The surface we are looking at is an exposed strand, flanked by loops, on a Nudix hydrolase domain-containing protein from Tatumella. It presents a mixture of hydrophobic side chains, charged groups and open backbone, and our binder, a nanobody, covers it mainly with its CDR3 loop.

Here is the target: MNIEQFRQRFLLQLPQAKPVGKASDRQAAVLLPVIDRPEPTLLLTLRSAHLRNHPGQVAFPGGKQDFSDRSLKETALRETHEELGLTGDKIEVIGQLPTVSSQTGFRVTPFVAILPADLPVRVEAAEVAMVFEVPLLPLLDSRHFSPLIVTRNGKSRQVWVSDYPHQFIWGMTAGIIRDLGKQLLGI

And here is the starting nanobody: EVQLVESGGGLVQAGDSLRLSCTASGRISSTYTIAWFRQAPGKEREFVSVIILGLGRTDYADSVRGRFSISADSAKNTVYLQMNSLKPEDTAVYYCAVAGFILIYGYKNPSTYDHWGQGTQVTVSS

The two are predicted to dock like this:
Amino acid sequence: MNIEQFRQRFLLQLPQAKPVGKASDRQAAVLLPVIDRPEPTLLLTLRSAHLRNHPGQVAFPGGKQDFSDRSLKETALRETHEELGLTGDKIEVIGQLPTVSSQTGFRVTPFVAILPADLPVRVEAAEVAMVFEVPLLPLLDSRHFSPLIVTRNGKSRQVWVSDYPHQFIWGMTAGIIRDLGKQLLGI
Amino acid sequence: EVQLVESGGGLVQAGDSLRLSCTASGRISSTYTIAWFRQAPGKEREFVSVIILGLGRTDYADSVRGRFSISADSAKNTVYLQMNSLKPEDTAVYYCAVAGFILIYGYKNPSTYDHWGQGTQVTVSS
């Protein structure tokens, strides 16, 4: 699958029906950066071990909406620029995936974007320990995902865990990757 | 499972050259990041050089830049480290390591690598 096939498959889903959100101070956004290579990749980060929340976890760039953001798309682009130095004029946002809820009460909107290969990255080392790219199609392979049942406050819920690419990906990040797979591959 | 075997180490004099080899048991993919690290006695492993095959990108620690050169031969599943103008402070056990993904940032951290070789000793006498 090349980048044009990726774009076309992503956009062939139902018209972009945005989830109806309530006004909330607890909204966040992430960017799913798909890199335009002969075989497309997904860019991911490893959160710094010094972060208060979710230290050392694999994540998409992104963060909380702040008062300066005019939209959640702007939140995702601003946080990506802050964390990775990537400029929004090079980022083609093609749509979004369904909003997901974090256990901390945030509603997270994932935006899917296409980026040129080899953009210079300037890492905010206080927030990001590693930046890496994973081949997109193998990453979306459902055989890498396993359910994990988590019980909290007497309620059980399922989260996803991925063993590819040997960097442990779980929770909301794994769930978003799985949702991307459903959008592209119908699985 | 990928297994890595280093070779080419030895005892040499300052100013000499050596070429290290790292041979993988499986095919080396264009999505791999392959690096050399070294460890002197009583010290932590330190980054020496990296090659990212799919990007045609290399990088070096400042202490070896201009003296060491990393390359790959995909047909032989082998990565080379050419070490020129060797100094006594280059004395260490040299390890190759592989990660199954493209590392844009953080490739100098040993914890990012999935598989490691057994190491080969390089000793540079003054």

Residues are numbered sequentially along each chain, without an antibody numbering scheme. Every structure and effect we will discuss is a model's prediction, and none has been checked by experiment. Each trial makes one or more replacements in the working design, meaning the best nanobody up to that point.

## Trial 1: Positions 102 to 104

We begin with I102H, L103G and I104L. The binder's I102 lies against target E133, L103 against M130, and I104 against V121, V131 and E133. The two isoleucines also make backbone hydrogen bonds to the target strand, at E133 and V131 respectively.

The variant scores far below the starting design, which we keep. It cannot be placed reliably on the target. The replacements may disturb the pairing of backbones, but we cannot separate their effects here.

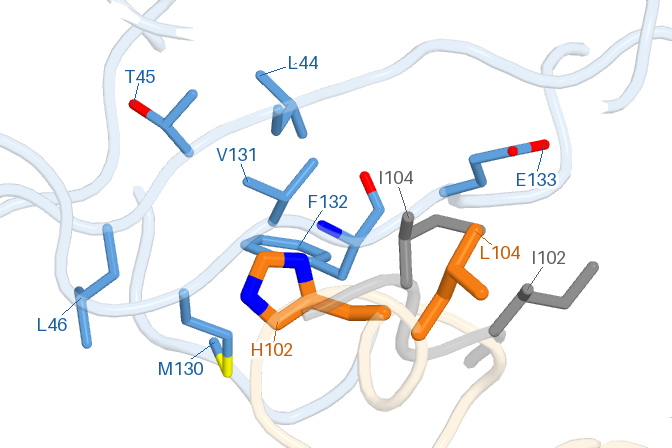
I102H and I104L are laid onto the earlier pose near target V131 and E133, with old side chains gray, new ones orange and target residues blue. Dashes in these pictures mark polar contacts in a single prediction; the text follows the consensus of the predictions, so the two can differ.

## Trial 2: Position 114

Next, D114H replaces an aspartate that rests against the target's H166.

Predicted affinity is higher, and this becomes the working design. Yet the histidine only grazes target Q167, and the binder's F101 loses its contact with target P165. The contacts do not explain the gain.

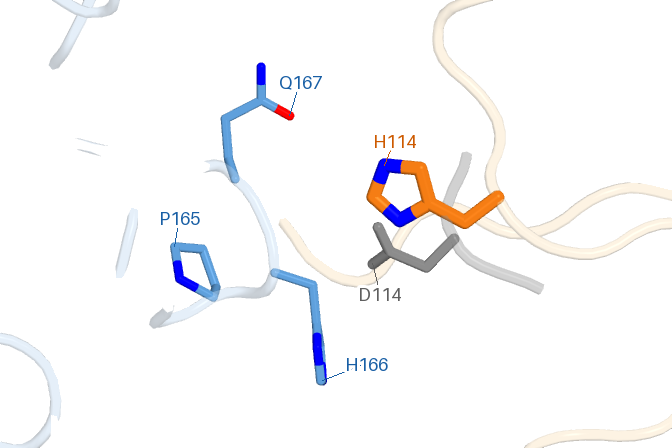
D114H is shown beside target P165, H166 and Q167.

## Trial 3: Positions 101, 104 and 105

Now consider F101I, I104Y and Y105I. On the target, the old phenylalanine touches M130 and F132, the isoleucine touches V121, V131 and E133, and the tyrosine touches V123, A129, M130 and V131.

The combination is computed to be favorable, and we carry all three forward. I101 meets target F132, E133, V134 and P165. Y104 keeps its predecessor's contacts, reaches target L43 and hydrogen bonds to E133. I105 gives up target A129, while both 104 and 105 keep their backbone bonds to V131. Elsewhere, target R37 gains a hydrogen bond with the binder's G54 backbone and a contact with I102, and binder L103 eases away from target M130. The side chains probably fit the surface better, though the credit belongs to the set.

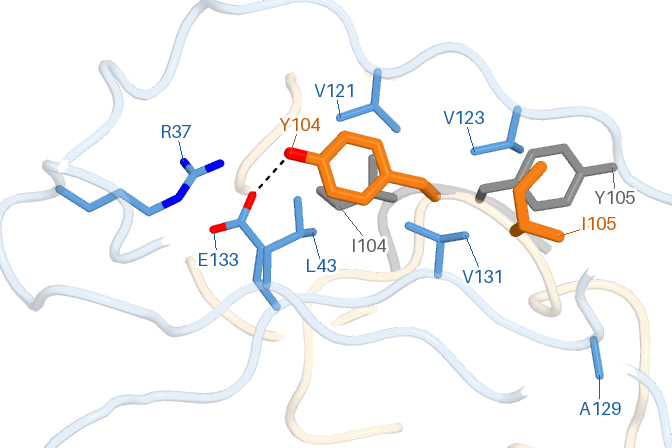
I104Y and Y105I are shown with target L43, V121, V123, V131 and E133.

## Trial 4: Position 104

Y104G removes the tyrosine side chain that touches target L43, V121, V131 and E133.

Predicted affinity is much lower, so the tyrosine stays. No dependable bound arrangement emerges. Glycine can in principle make the same backbone bond, so the likely cost is the missing side chain, perhaps together with a floppier loop.

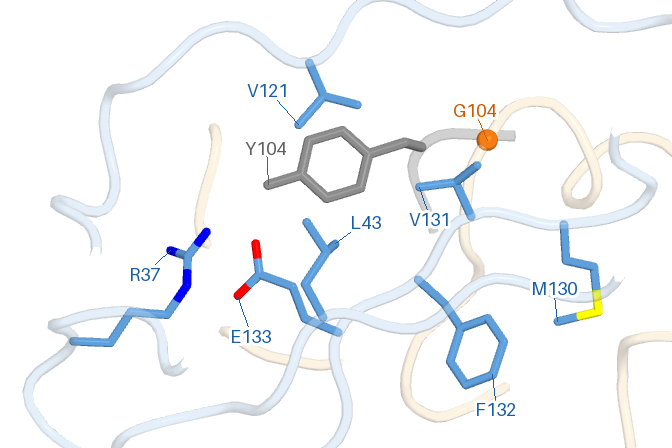
Y104G is laid onto the earlier pose among target L43, V121, V131 and E133.

## Trial 5: Positions 55 and 105

Here we have L55K and I105F. L55, in CDR2, brushes target R37 and E133. I105 sits against target V123, M130 and V131, with a backbone bond to V131.

This pair scores far below the working design and is dropped. F105 loses both M130 and the backbone bond, while K55 only skims R37. The ring may push the backbones apart, although a lysine near an arginine could also contribute.

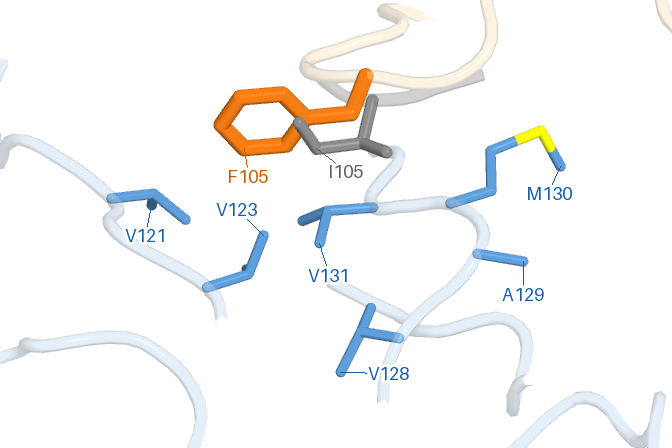
I105F is shown with target V123, M130 and V131.

## Trial 6: Positions 111 and 114

S111E comes with H114D, which restores the original aspartate. S111 has no consistent partner on the target, and H114, in the current model, leans on target H166.

These replacements are expected to enhance affinity, and both enter the working design. E111 gains a hydrogen bond, involving backbone, with target H166, and D114 maintains the contact with that histidine. The added bond is a plausible reason. Since histidine beat aspartate at 114 earlier, we cannot assume that the reversal itself helps.

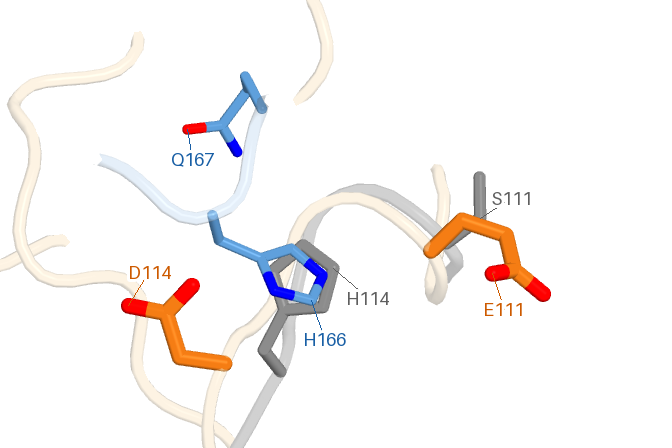
H114D and S111E are shown near target H166 and Q167.

## Trial 7: Position 104

What about Y104R? The tyrosine contacts target L43, V121 and V131 and hydrogen bonds to E133.

Arginine is computed to be unfavorable, and we leave it behind. It keeps those hydrophobic contacts, forms a salt bridge with E133 and hydrogen bonds to the target backbone at A117 and L119. But it also brings its positive charge close to target R37. Repulsion, and the cost of taking a charge out of water, may outweigh the new bonds.

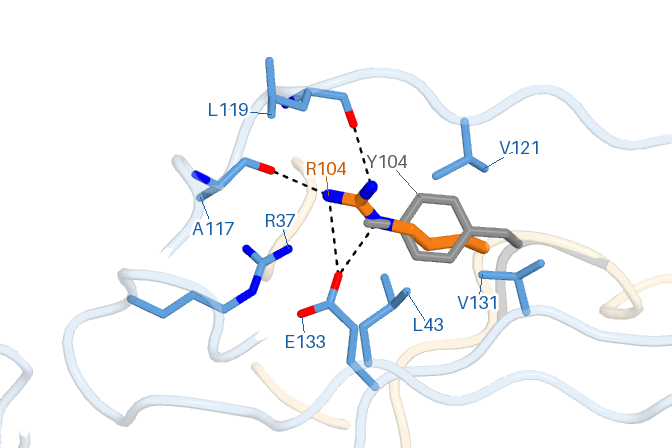
Y104R is shown with target R37, A117, L119 and E133.

## Trial 8: Positions 29, 104 and 105

This trial combines S29T, Y104K and I105P. S29, in CDR1, lightly touches target E39. Y104 spans target L43, V121 and E133, I105 meets V123 and M130, and both bond to the V131 backbone.

Predicted affinity is far lower, and the working design stands. The model finds no trustworthy placement. Proline lacks the amide hydrogen used in strand pairing, which makes it a suspect, but the lysine may hurt too.

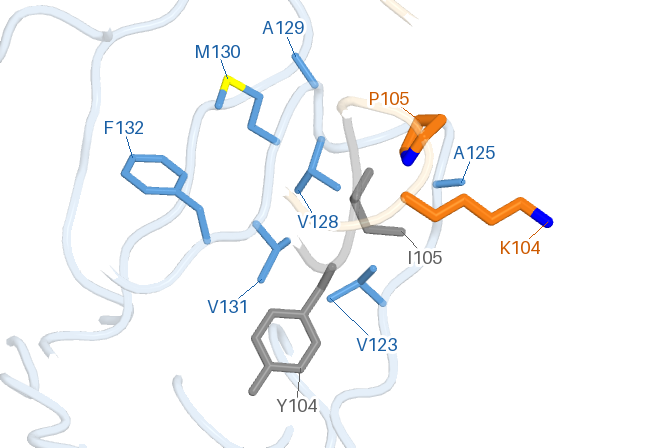
Y104K and I105P are laid onto the earlier pose near target V123, M130 and V131.

## Trial 9: Positions 55 and 104

Take L55M with Y104A. The leucine makes glancing contact with target R37 and E133, and the tyrosine lies across L43, V121, V131 and E133.

Together they are expected to reduce affinity sharply, so neither is kept. M55 just reaches R37. A104 retains its contact and backbone bond with V131 but loses the other partners, suggesting that backbone pairing here needs support from a larger side chain.

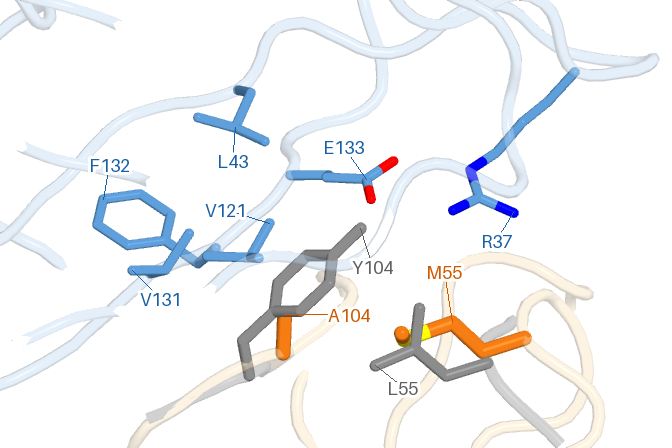
Y104A and L55M are shown with target R37, L43, V121, V131 and E133.

## Trial 10: Positions 101, 104 and 106

The replacements are I101R, Y104H and G106Y. I101 touches target F132, V134 and P165, Y104 occupies its site between target L43 and E133, and G106 grazes target A129 and M130.

The result scores far below the working design and is set aside. Y106 settles against A129 and M130, but R101 keeps only F132, H104 no longer reaches L43, and binder I105 loses its backbone bond to target V131. The added contact apparently cannot repay those losses.

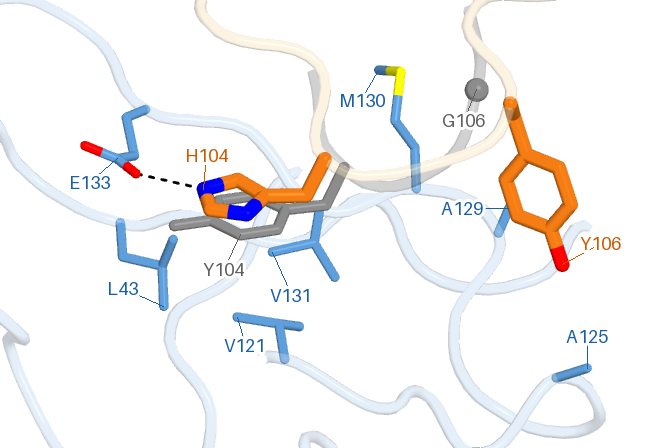
Y104H and G106Y are shown with target L43, A129, M130 and E133.

## Trial 11: Positions 101, 104 and 112

Now we try I101F, Y104L and T112V. I101 rests on target F132, V134 and P165, and Y104 on L43, V121, V131 and E133. T112 touches target M130 and has a backbone hydrogen bond with Q167.

Predicted affinity is lower, so nothing carries forward. F101 adds Q167, and V112 preserves the threonine's contacts. L104, however, loses L43, V121 and the hydrogen bond to E133. The binder's G54 and I105 also let go of target R37 and M130, respectively. The losses around 104 seem the likeliest cause.

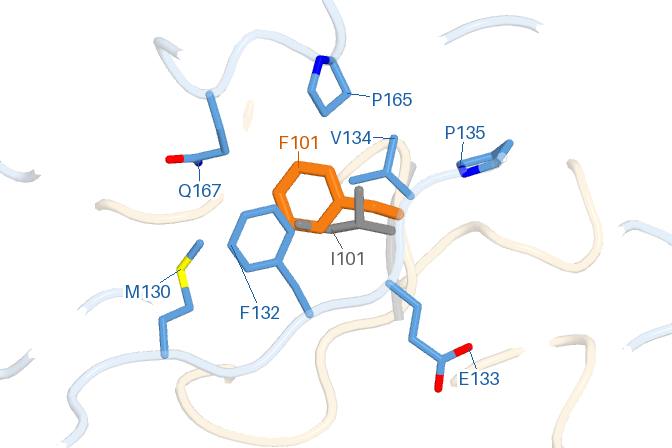
I101F is shown with target F132, V134, P165 and Q167.

## Trial 12: Positions 101 and 105

I101F is paired here with I105Y. The first isoleucine contacts target F132, V134 and P165, and the second V123, M130 and V131.

The pair is computed to be strongly unfavorable, and both isoleucines stay. F101 adds target M130 and Q167, while Y105 trades M130 for A125 and A129 and keeps its backbone bond. These contacts do not readily explain so large a drop. Perhaps the loop accommodates extra rings poorly alongside its own Y104.

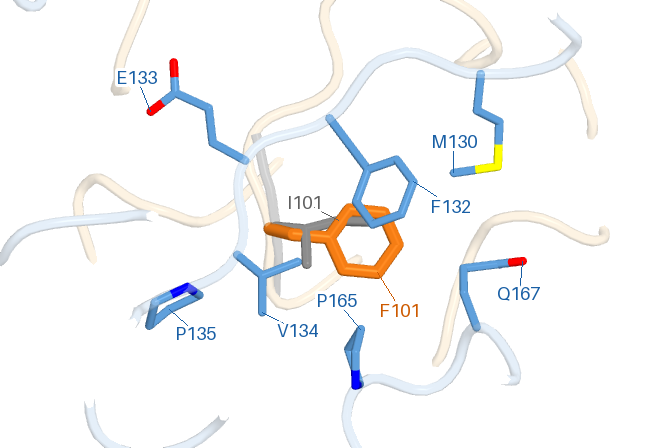
I101F is shown among target M130, F132, V134, P165 and Q167.

## Trial 13: Tyrosines at 101 and 105

I101Y and I105Y replace the same isoleucines, one against target F132, V134 and P165, the other against V123, M130 and V131.

This variant also scores far below the working design and is discarded. Y101 adds target M130 and a hydrogen bond to Q167. Y105 reaches target A125, V128 and A129 but again leaves M130. Bulk may be the shared problem, since broader contact rescues neither variant.

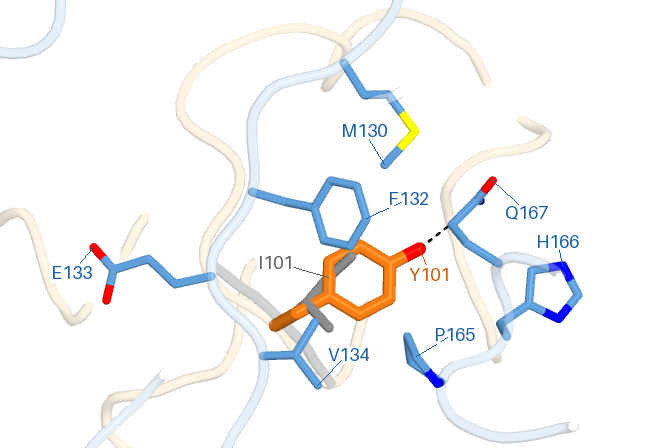
I101Y is shown with target M130, F132, P165 and Q167.

## Trial 14: Positions 101 and 114

Next come I101L and D114G. The isoleucine sits against target F132, V134 and P165, and the aspartate against H166.

The change is expected to reduce affinity and is not adopted. L101 keeps the same partners and binder L103 moves against target F132, but G114 has no lasting contact. Losing H166 or loosening the loop could account for this, though leucine's different shape may matter as well.

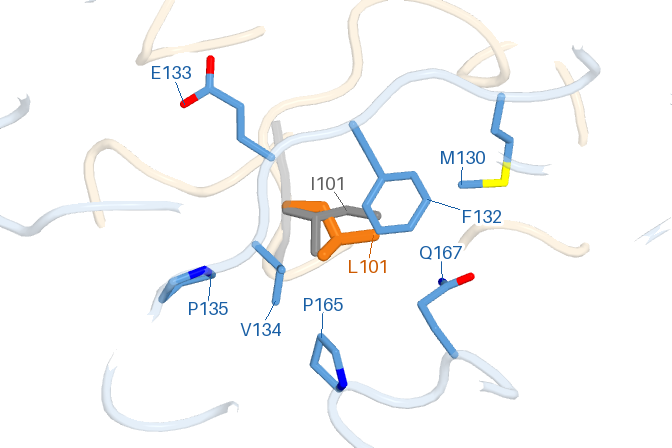
I101L is shown with target F132, V134 and P165.

## Trial 15: Position 101

I101A, on its own, shortens the side chain touching target F132, V134 and P165.

It scores below the working design, so we retain isoleucine. Alanine reaches only F132, which binder L103 now also contacts. We can infer that extending to V134 and P165 is worth something.

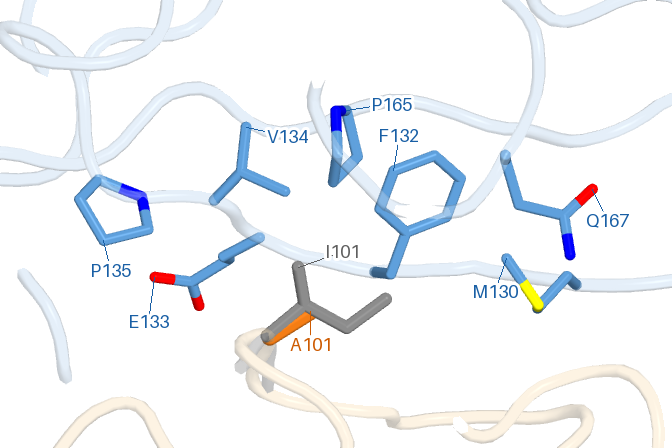
I101A is shown beside target F132, V134 and P165.

## Trial 16: Positions 29, 104 and 113

Here are S29L, Y104K and Y113W. S29 and Y113 make only faint contact with target E39 and H166, respectively, while Y104 lies against L43, V121, V131 and E133.

Predicted affinity is much lower, and we keep none of them. L29 and W113 have no stable partners, and binder I105 loses target M130. K104 keeps the tyrosine's neighbors and forms a salt bridge with E133, but it lies near target R37. That echoes the arginine trial and suggests repulsion, without isolating it.

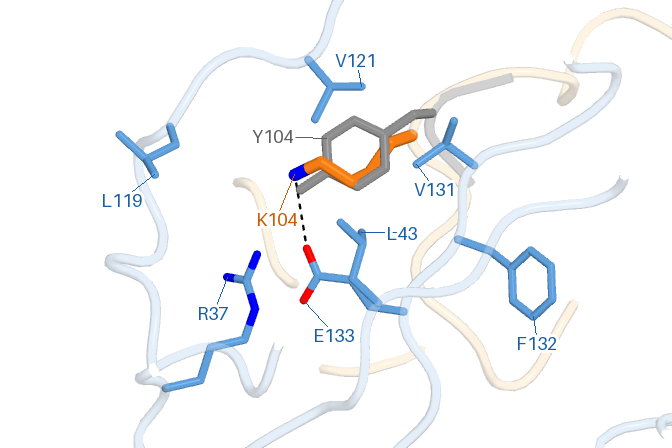
Y104K is shown with target R37, L43, V121 and E133.

## Trial 17: Position 103

L103G replaces a leucine that only brushes target M130, V131 and F132.

This single replacement is computed to be highly unfavorable, and the leucine stays. No reliable complex is predicted. Such light contacts hardly explain the result, so the likelier reason is that glycine lets the loop lose the shape needed for strand pairing. The same effect may have contributed in the first trial.

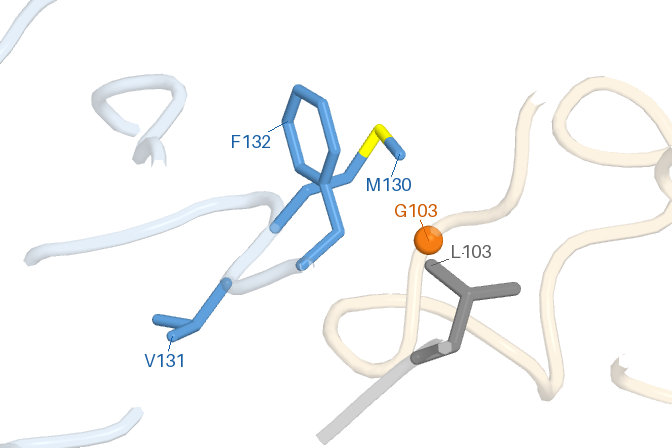
L103G is laid onto the earlier pose beside target M130, V131 and F132.

## What this target wants

The best design overall comes from trial 6 and scores far above the start, with a confidently predicted interface. It carries F101I, I104Y, Y105I and S111E, with position 114 back at aspartate.

Its sequence is: EVQLVESGGGLVQAGDSLRLSCTASGRISSTYTIAWFRQAPGKEREFVSVIILGLGRTDYADSVRGRFSISADSAKNTVYLQMNSLKPEDTAVYYCAVAGIILYIGYKNPETYDHWGQGTQVTVSS

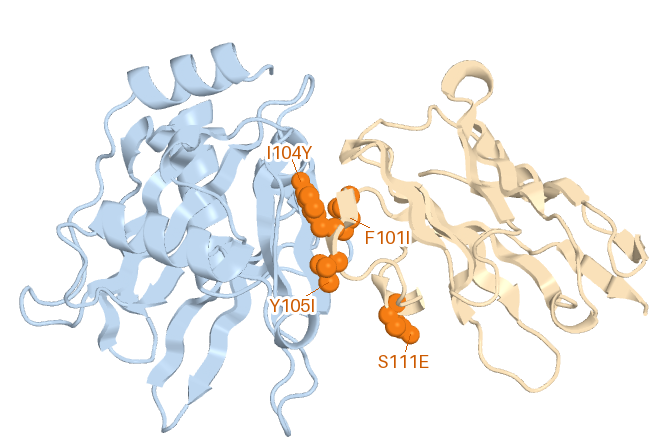
The whole final complex is shown with the target pale blue, the binder pale orange and the side chains that differ from the start as orange spheres.

The predictions favor a CDR3 that pairs its backbone with the target strand, through binder I102 at target E133 and binder positions 104 and 105 at target V131. At 104 they favor tyrosine, a large neutral side chain that covers target L43 and V121 while hydrogen bonding to E133. On either side they favor branched hydrophobic residues: isoleucine at 101 against target F132, V134 and P165, and isoleucine at 105 against V123, M130 and V131.

Around that core, the favored design holds target H166 and Q167 with E111, T112 and D114, while its T31 meets target P135 and its G54 backbone bonds to target R37.

The predictions argue against glycine at binder positions 103 or 104, against trimming 101 to alanine, and against positive charge at 104, even when it gains a salt bridge. Designs that add an aromatic ring at 101 or 105 alongside Y104 also score lower, although that evidence comes entirely from combined replacements.